The starting design is an 89-residue minibinder that lays its second helix across a type III secretion system chaperone from Citrobacter, with a loop and the start of its fourth helix alongside.

Target: MDSSTHSTLLLERLFSAYGSPGFTESAENQYILETDNILFYFFDEPEQSELYIQADVAEYTATETTEALIALLKMNHLWDATEGGIIGLSVENNAFTYTYKIQYPLAESDDYDEYLIDLLPEIIRCIQYARSKLSDF

Starting design: SSEPAKKLKELRAKGIGNPEEWQEFHILQAKVLRKVQEAIEKFGAKGELREELLEDVEEAMEVIEKFSPNYEKSPSYKKLKKLRKELKQ

The two are predicted to dock like this:
Amino acid sequence: MDSSTHSTLLLERLFSAYGSPGFTESAENQYILETDNILFYFFDEPEQSELYIQADVAEYTATETTEALIALLKMNHLWDATEGGIIGLSVENNAFTYTYKIQYPLAESDDYDEYLIDLLPEIIRCIQYARSKLSDF
Amino acid sequence: SSEPAKKLKELRAKGIGNPEEWQEFHILQAKVLRKVQEAIEKFGAKGELREELLEDVEEAMEVIEKFSPNYEKSPSYKKLKKLRKELKQ
């Protein structure tokens, strides 16, 4: 199965499970889902056999304490607290972001149509943890 | 011990140090969970099967505890904990 067909299957199952009224591209190969007060963007990159998940963690206000910024950097160290994702800063969007790359093929198992359904709750937890670090400082 | 549980044990010993291994970890923990749930539904949880399922659940929980921050809030961990309780009854 090519990566673009696989991404479409995974996204259809995910959006159906979340009761989203539209499995609708916001642009070619781009999809949007809002859940748990998090706005998720999905970017299908078939040329690289990749699917990206991106979300805004919090607004960047330029008033964040050094301690808060250090806490976010610690989360990125060896991907320990992001569980394979990366926290970044989009100055253009004034936002701390979380980005997770899915690389195809998925592990050497058979088709796994529910992968995003199982993964997204763990990503949500990482984003909520990052938000808690920002509010603690 | 099931194949996903054996691979989780290997990850526990090797460590998780890159995004590809985190992706593999998430896939494996979900497969252990789904395999145990399916086995309970199809066959119940008795005798040698119960002990095998319990071993797989406990191994998955230990790996999650080792690598996932704030693991007690992980949905997969919560489900495994519930299954462990059911298997021990």
């Amino acid at each position: 199965m090519d990566s673009s067909t696989h991404s479409t299957l995974l996204l259809e199952r995910l959006f159906s499970a979340y009761g989203s009224p539209g499995f609708t591209e916001s642009a070619e190969n781009q999809y949007i889902l809002e859940t748990d007060n998090i706005l998720f963007y999905f970017f299908d990159e078939p040329e690289q056999s990749e699917l990206y998940i991106q979300a805004d963690v919090a607004e960047y206000t330029a008033t964040e304490t050094t301690e808060a910024l250090i806490a976010l950097l610690k989360m990125n160290h060896l991907w320990d607290a992001t569980e394979g994702g990366i926290i970044g800063l989009s100055v253009e969007n004034n936002a701390f972001t979380y980005t997770y790359k899915i690389q195809y093929p998925l592990a050497e198992s058979d088709d796994y149509d529910e992968y995003l359904i199982d993964l997204l709750p763990e990503i949500i937890r990482c984003i909520q943890y990052a938000r808690s670090k920002l509010s603690d400082f | 011990s099931s194949e996903p549980a054996k691979k989780l044990k290997e990850l526990r010993a090797k460590g998780i140090g890159n995004p590809e291994e985190w992706q593999e970890f998430h896939i494996l923990q979900a497969k252990v969970l789904r395999k145990v749930q399916e086995a309970i539904e199809k066959f119940g949880a008795k005798g040698e099967l119960r002990e095998e399922l319990l071993e797989d659940v406990e191994e998955a929980m230990e790996v999650i505890e080792k690598f996932s921050p704030n693991y007690e809030k992980s949905p997969s961990y919560k489900k495994l904990k519930k299954l462990r309780k059911e298997l021990k009854q």

Along helix 2, binder Pro19 and Trp22 rest on target Trp79, binder Ile27 lies among target Leu106, Tyr112 and Tyr115, and binder Arg34 pairs with target Glu114 and Asp118. Binder residues 68 to 76 form a second patch around target Glu83, Glu122 and Arg125. Every structure and outcome here comes from computation, and none from experiment. Each step changes binder residues in the parent, the best design so far.

## Step 1: Pro19 and Trp22

The changes are Pro19 to Phe and Trp22 to His. Both original residues lean on target Trp79, and the tryptophan also covers target Glu83 and Gly84. For this pair, the predicted binding verdict is strongly unfavorable. No reliable pose emerges. Disturbed packing around target Trp79 is a plausible cause, though neither change can be singled out.

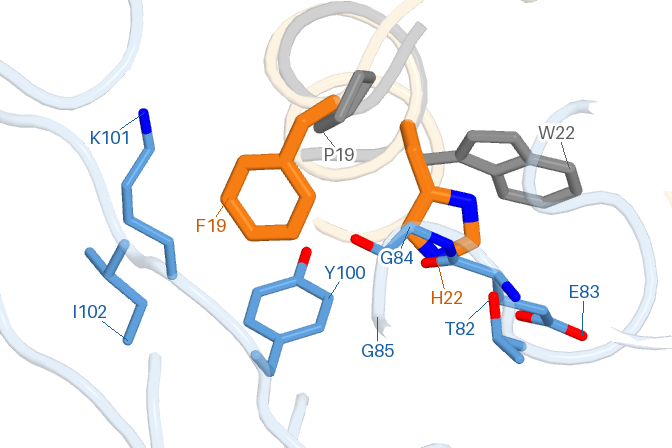
Pro19 to Phe and Trp22 to His, overlaid on the parent's pose, with old side chains gray, new ones orange, and target residues including Glu83 and Tyr100 blue. The close-ups each come from a single predicted structure, whose polar contacts are dashed; the discussion ignores those that don't recur across predictions.

## Step 2: Lys7 and Glu20

Lys7 to Arg alters a salt bridge partner of target Glu108, while Glu20 to Ala trims a residue that grazes target Lys101. From what the model says, the pair likely diminishes binding greatly. The variant cannot be placed with confidence, and the parent's contacts do not explain so large a loss.

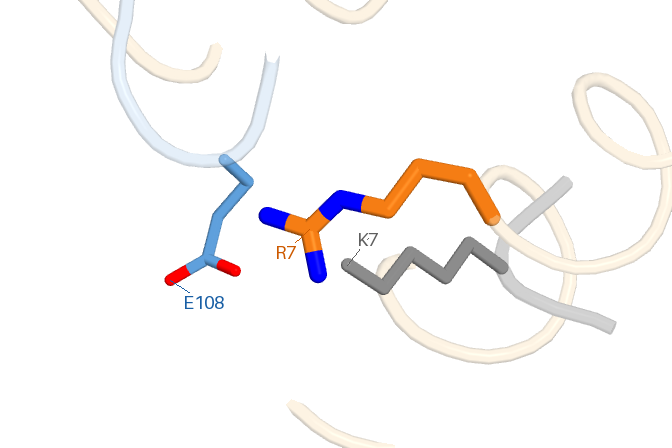
Lys7 to Arg beside target Glu108.

## Step 3: Ala30

Ala30 to Ser adds a hydroxyl where helix 2 meets target Asp118. Relative to the parent, the change greatly strengthens the predicted association, and it is carried forward. Ser30 hydrogen bonds to target Tyr112 and Asp118 and fits against both. A small polar side chain probably satisfies these neighbors without crowding them.

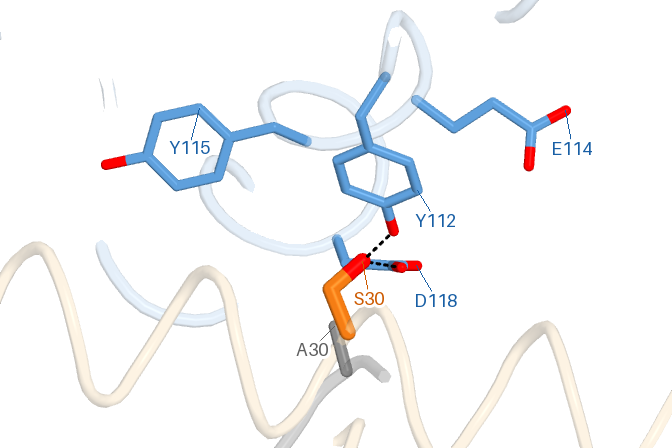
Ala30 to Ser with target Tyr112 and Asp118.

## Step 4: His26

His26 to Leu replaces a ring that hydrogen bonds to target Glu83 and touches target Leu119. Modelled binding strength seems far lower than for the parent. Leucine contacts both residues and target Glu122, but its side chain cannot hydrogen bond, and binder Ser30 loses contacts with target Tyr112. This acidic neighborhood appears to suit a polar ring better than a branched hydrocarbon.

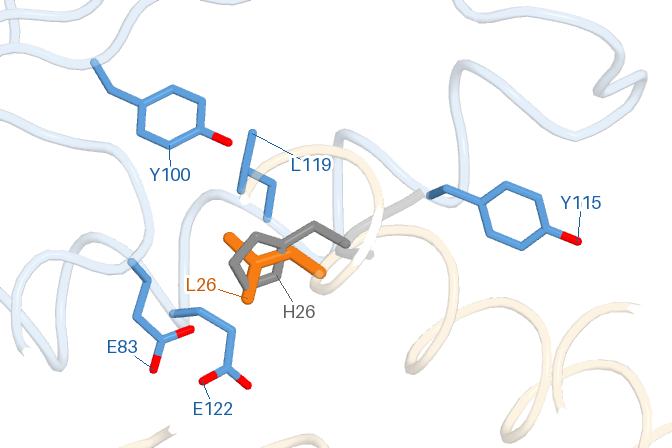
His26 to Leu among target Glu83, Leu119 and Glu122.

## Step 5: Pro19 and Gln23

Pro19 to Tyr comes with Gln23 to Arg. The proline rests on target Trp79, while the glutamine touches target Ile102 and hydrogen bonds to the backbone of target Gln103. Set against the parent, the variant is predicted to be a much weaker binder. Its placement is uncertain. The two larger side chains may fit poorly beside the target's strand.

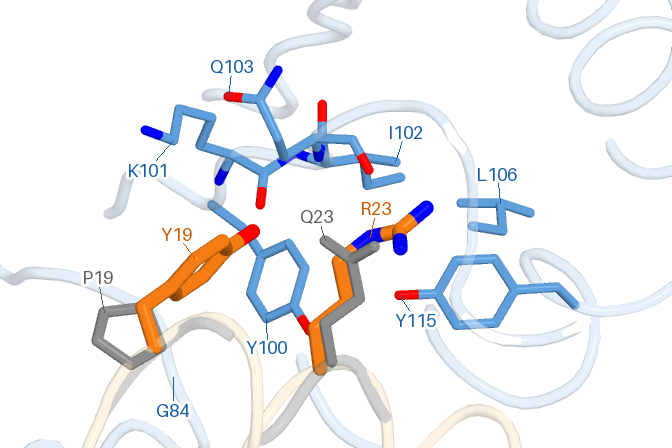
Pro19 to Tyr and Gln23 to Arg, overlaid on the parent's pose near target Lys101, Ile102 and Gln103.

## Step 6: Trp22 and Ile27

Trp22 to Ser removes a ring lying across the target's Trp79 to Gly84 stretch, and Ile27 to Leu reshapes a contact with target Leu106, Glu108 and Tyr115. The computed verdict on binding is strongly unfavorable. No dependable complex results. Losing the broad aromatic surface is a likely cause, although the changes are not separated here.

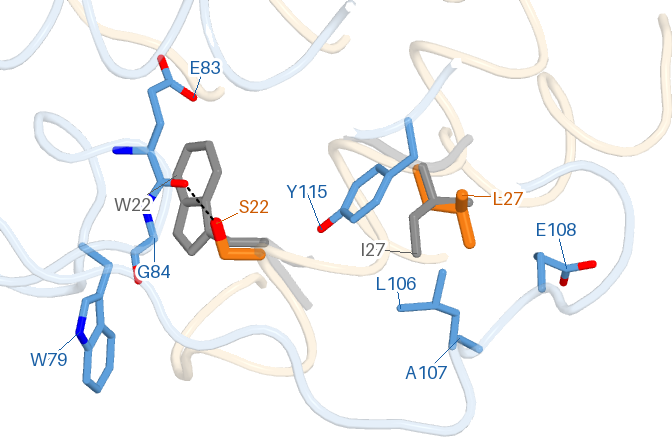
Trp22 to Ser and Ile27 to Leu with target Trp79, Glu83, Leu106 and Tyr115.

## Step 7: Ile27 and Lys31

Ile27 to Leu, at the same hydrophobic patch, now accompanies Lys31 to Ile. The lysine touches target Glu108 and Tyr112 and forms a salt bridge with target Asp110. According to the model, the pair likely enhances binding, and both changes enter the parent. Leu27 meets target Leu106, Tyr112 and Tyr115, while Ile31 keeps the lysine's packing without its salt bridge. Better nonpolar cover of target Tyr112 may explain their joint gain.

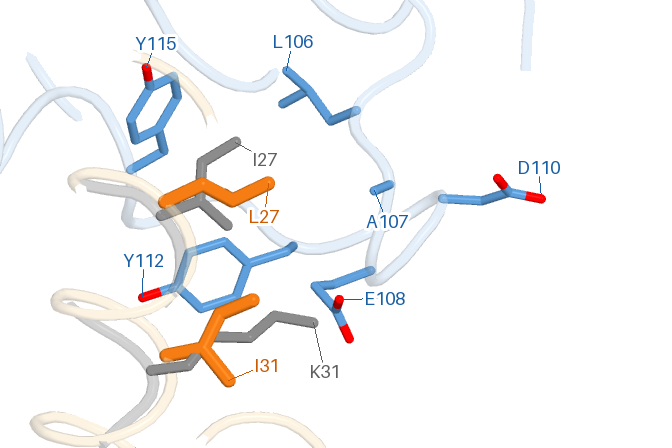
Ile27 to Leu and Lys31 to Ile around target Leu106, Asp110, Tyr112 and Tyr115.

## Step 8: Trp22 and Pro75

Trp22 to Tyr changes the ring over target Trp79, Glu83 and Gly84, and Pro75 to His changes the helix 4 residue on target Pro121. Compared with the parent, the pair weakens the modelled association. Both new residues keep those partners, and His75 adds a backbone hydrogen bond to target Glu122, but binder His26 and Ser76 lose hydrogen bonds. The smaller ring or an altered start to helix 4 could be responsible.

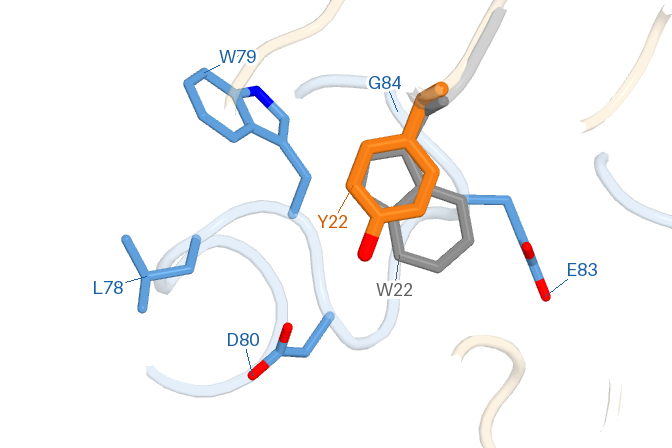
Trp22 to Tyr beside target Trp79, Glu83 and Gly84.

## Step 9: Gln29 and Pro69

Gln29 to Arg lengthens a helix 2 residue that only brushes target Glu122. Pro69 to Val changes a loop residue lying against target Asp80, Ala81 and Glu83. Predicted binding strength seems higher than for the parent, and both changes are kept. Arg29 forms salt bridges with target Glu83 and Glu122, and Val69 makes a backbone-to-backbone hydrogen bond with target Asp80. Charge pairing, a better seated loop or both may contribute.

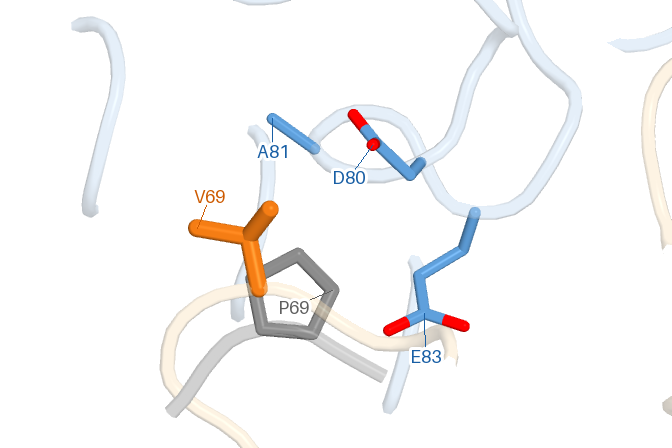
Pro69 to Val with target Asp80, Ala81 and Glu83.

## Step 10: Pro19

Pro19 to Tyr, now alone, replaces the residue resting on target Trp79. Beside the parent, this variant is expected to be a weaker binder. The tyrosine reaches instead to target Lys101 and hydrogen bonds along that strand's backbone. These bonds apparently do not repay the loss of proline's compact contact or its rigidity at the start of the helix.

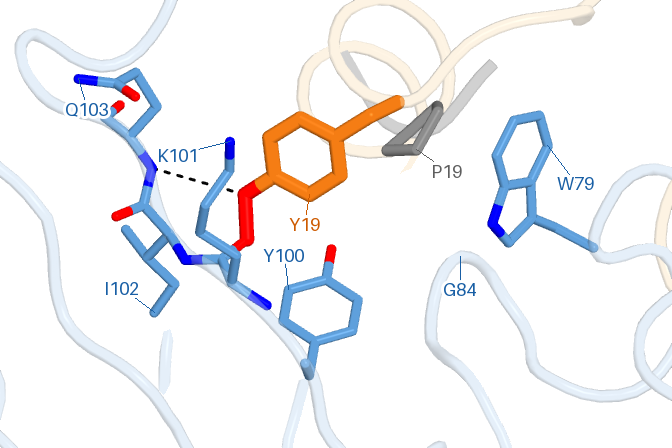
Pro19 to Tyr with target Trp79, Lys101, Ile102 and Gln103.

## Step 11: Ser30 and Pro75

Ser30 to Glu replaces the hydroxyl bonded to target Tyr112 and Asp118, and Pro75 to Arg replaces the ring on target Pro121. Here the predicted binding verdict is strongly unfavorable. The model settles on no clear arrangement. A longer, negative side chain probably crowds and repels target Asp118, though the arginine may also cost something.

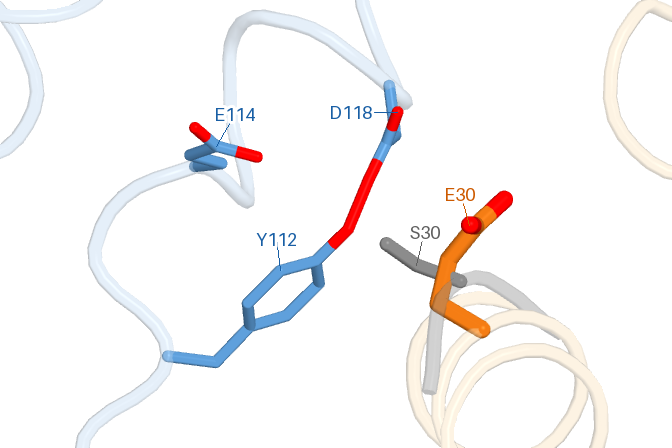
Ser30 to Glu near target Tyr112, Glu114 and Asp118.

## Step 12: Ser30 and Pro75 again

Ser30 to Ala and Pro75 to Thr alter the same contacts, with target Tyr112, Asp118 and Pro121, using small neutral residues. The model indicates that the pair likely diminishes binding sharply. Ala30 keeps the packing but loses the hydrogen bonds, while Thr75 stays on target Pro121 and bonds through its backbone to target Glu122. Step 3 suggests that the missing hydroxyl accounts for much of the loss.

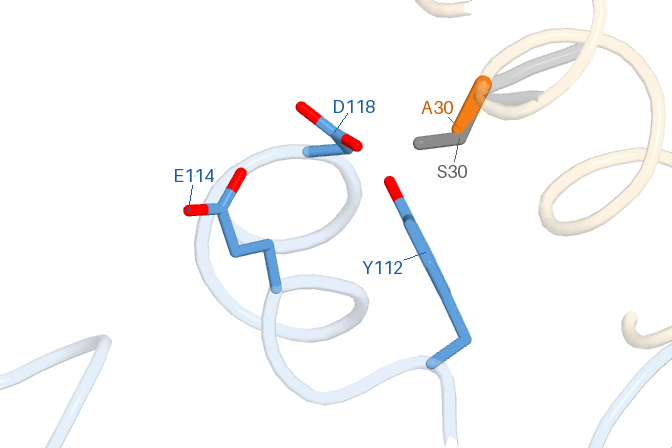
Ser30 to Ala with target Tyr112 and Asp118.

## Step 13: Arg29

Arg29 to Lys retains the positive charge of a residue bridging target Glu83 and Glu122. Relative to the parent, the change leaves the predicted association about the same, so arginine stays. Lysine scarcely reaches either glutamate. The direct salt bridges therefore seem dispensable, at least while a positive charge remains nearby.

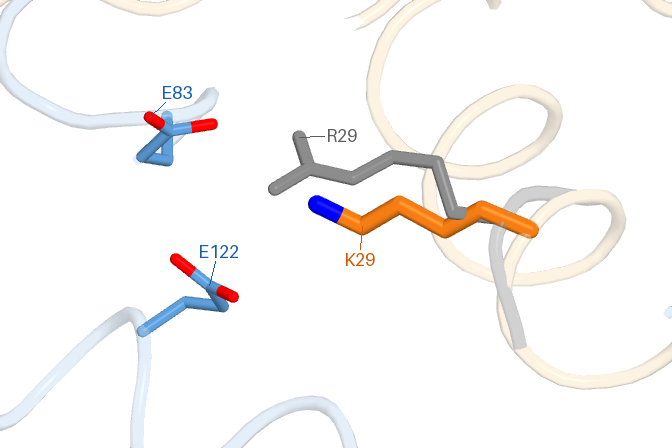
Arg29 to Lys with target Glu83 and Glu122.

## Step 14: Ser74

Ser74 to Arg enlarges a loop residue that hydrogen bonds to target Glu122. Computed binding strength seems far lower than for the parent. Arginine gains a salt bridge with target Glu83 and bonds to the backbone of target Glu122, but binder Val69 and Asn70 lose their backbone bonds to target Arg125. Its bulk probably displaces the loop, which also brings binder Lys73 near the like charge of target Arg125.

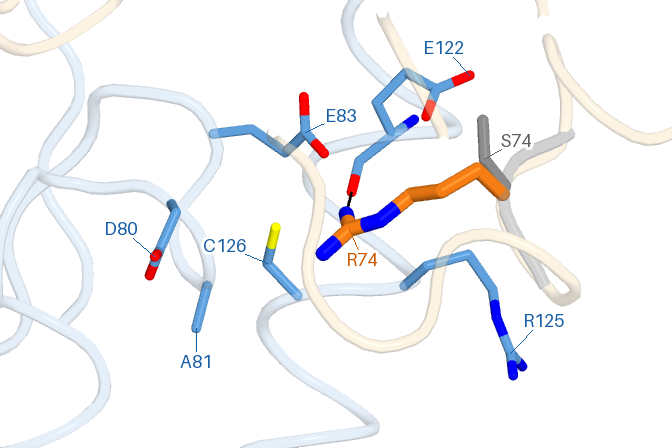
Ser74 to Arg among target Glu83, Glu122 and Arg125.

## Step 15: Lys7 and Asn70

Lys7 to Ile changes a helix 1 residue that now has no lasting target contact. Asn70 to Gln changes a loop residue whose backbone bonds to target Arg125. Set against the parent, the variant is predicted to be a roughly equivalent binder, and it is not kept. Ile7 remains unengaged, while Gln70 gives up that bond and leans on target Tyr129, perhaps an even exchange.

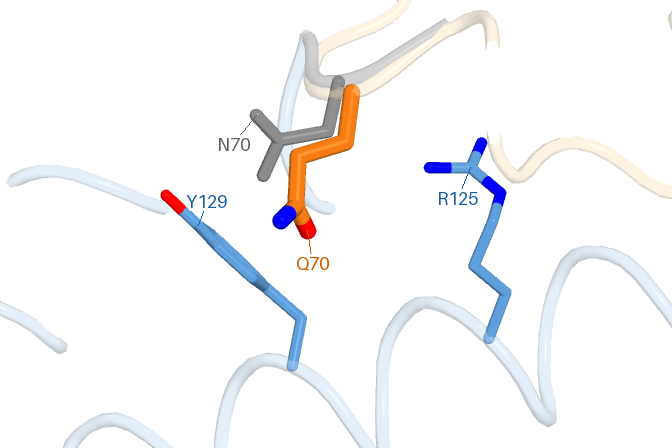
Asn70 to Gln with target Arg125 and Tyr129.

## Step 16: Leu27 and Arg34

The changes are Leu27 to Asp and Arg34 to Asp. The leucine nestles among target Leu106, Ala107, Tyr112 and Tyr115, and the arginine pairs with target Asp118. The modelled verdict on binding is strongly unfavorable. No trustworthy pose is found. One carboxylate would face a hydrophobic patch and the other an acidic residue, so either could drive the loss.

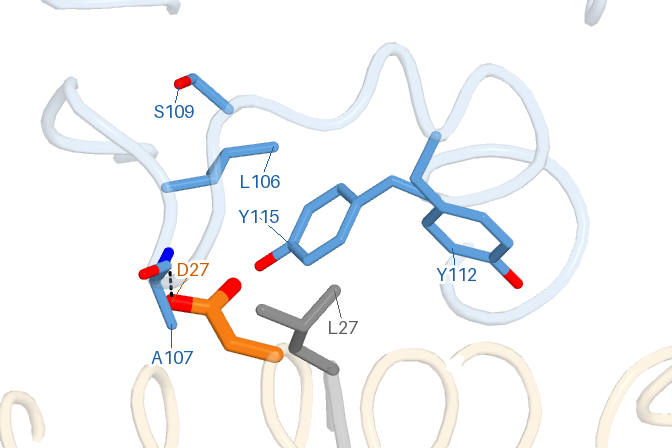
Leu27 to Asp among target Leu106, Ala107, Tyr112 and Tyr115.

## Step 17: Asn18 and Pro19

Asn18 to Phe joins Pro19 to Tyr. The loop asparagine only skims target Trp79, against which the proline sits. By the model's account, the pair likely diminishes binding greatly. Phe18 stays peripheral, Tyr19 again turns toward target Lys101, and binder Trp22 and His26 lose contacts. Adjacent bulky rings may unsettle this end of helix 2.

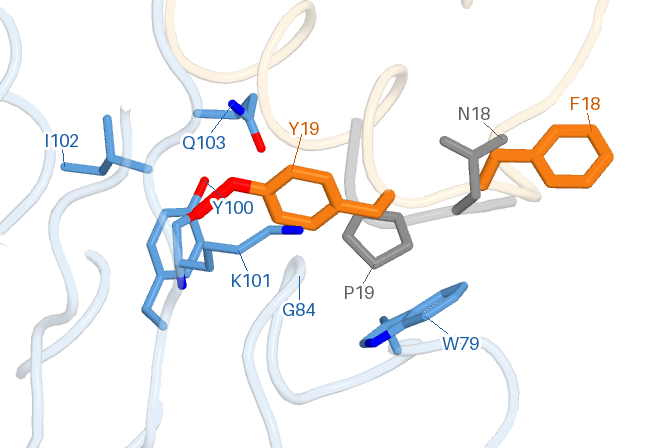
Asn18 to Phe and Pro19 to Tyr near target Trp79 and Lys101.

## Step 18: Val69

Val69 to Pro restores the original residue where valine touches target Asp80 and Ala81. Relative to the parent, the change weakens the predicted association, supporting a role for valine in step 9. Proline keeps the packing but, lacking an amide hydrogen, loses the backbone bond to target Asp80. That bond also disappears at no evident cost in steps 13 and 15, so proline's effect on loop shape may matter more.

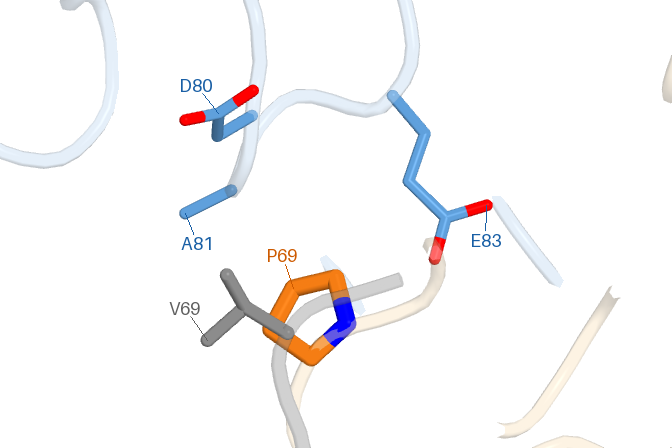
Val69 to Pro with target Asp80, Ala81 and Glu83.

## The best design and what the target favors

The best design of the series is the parent from step 9, carrying Ile27 to Leu, Gln29 to Arg, Ala30 to Ser, Lys31 to Ile and Pro69 to Val. It is predicted to bind far better than the start, with a confidently modelled interface.

Final design: SSEPAKKLKELRAKGIGNPEEWQEFHLLRSIVLRKVQEAIEKFGAKGELREELLEDVEEAMEVIEKFSVNYEKSPSYKKLKKLRKELKQ

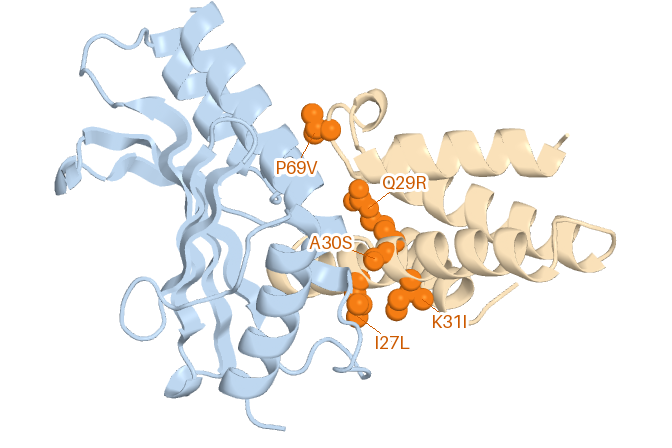
The final complex, with the target pale blue, the binder pale orange and side chains that differ from the start as orange spheres.

The predictions favor a helix 2 that matches the target's alternating nonpolar and acidic patches. The clearest preferences are serine at binder position 30, bonding to target Tyr112 and Asp118, and histidine at 26, beside target Glu83. Compact Pro19 and, on evidence from paired changes, broad Trp22 suit the surface around target Trp79. Leu27 and Ile31 are favored together around target Tyr112. Position 29 accepts arginine or lysine, and Arg34 complements target Asp118, although it is never changed alone.

In the second patch, the predictions favor valine over proline at binder position 69 and a small serine over arginine at 74. Position 70 appears to tolerate glutamine, while every variant replacing Pro75 fares worse, always alongside another change. They disfavor bulky rings at 19, leucine at 26 and, judging from paired changes, acidic residues at 27, 30 and 34. An added salt bridge or hydrogen bond appears to be worth little if making it disturbs the surrounding fit.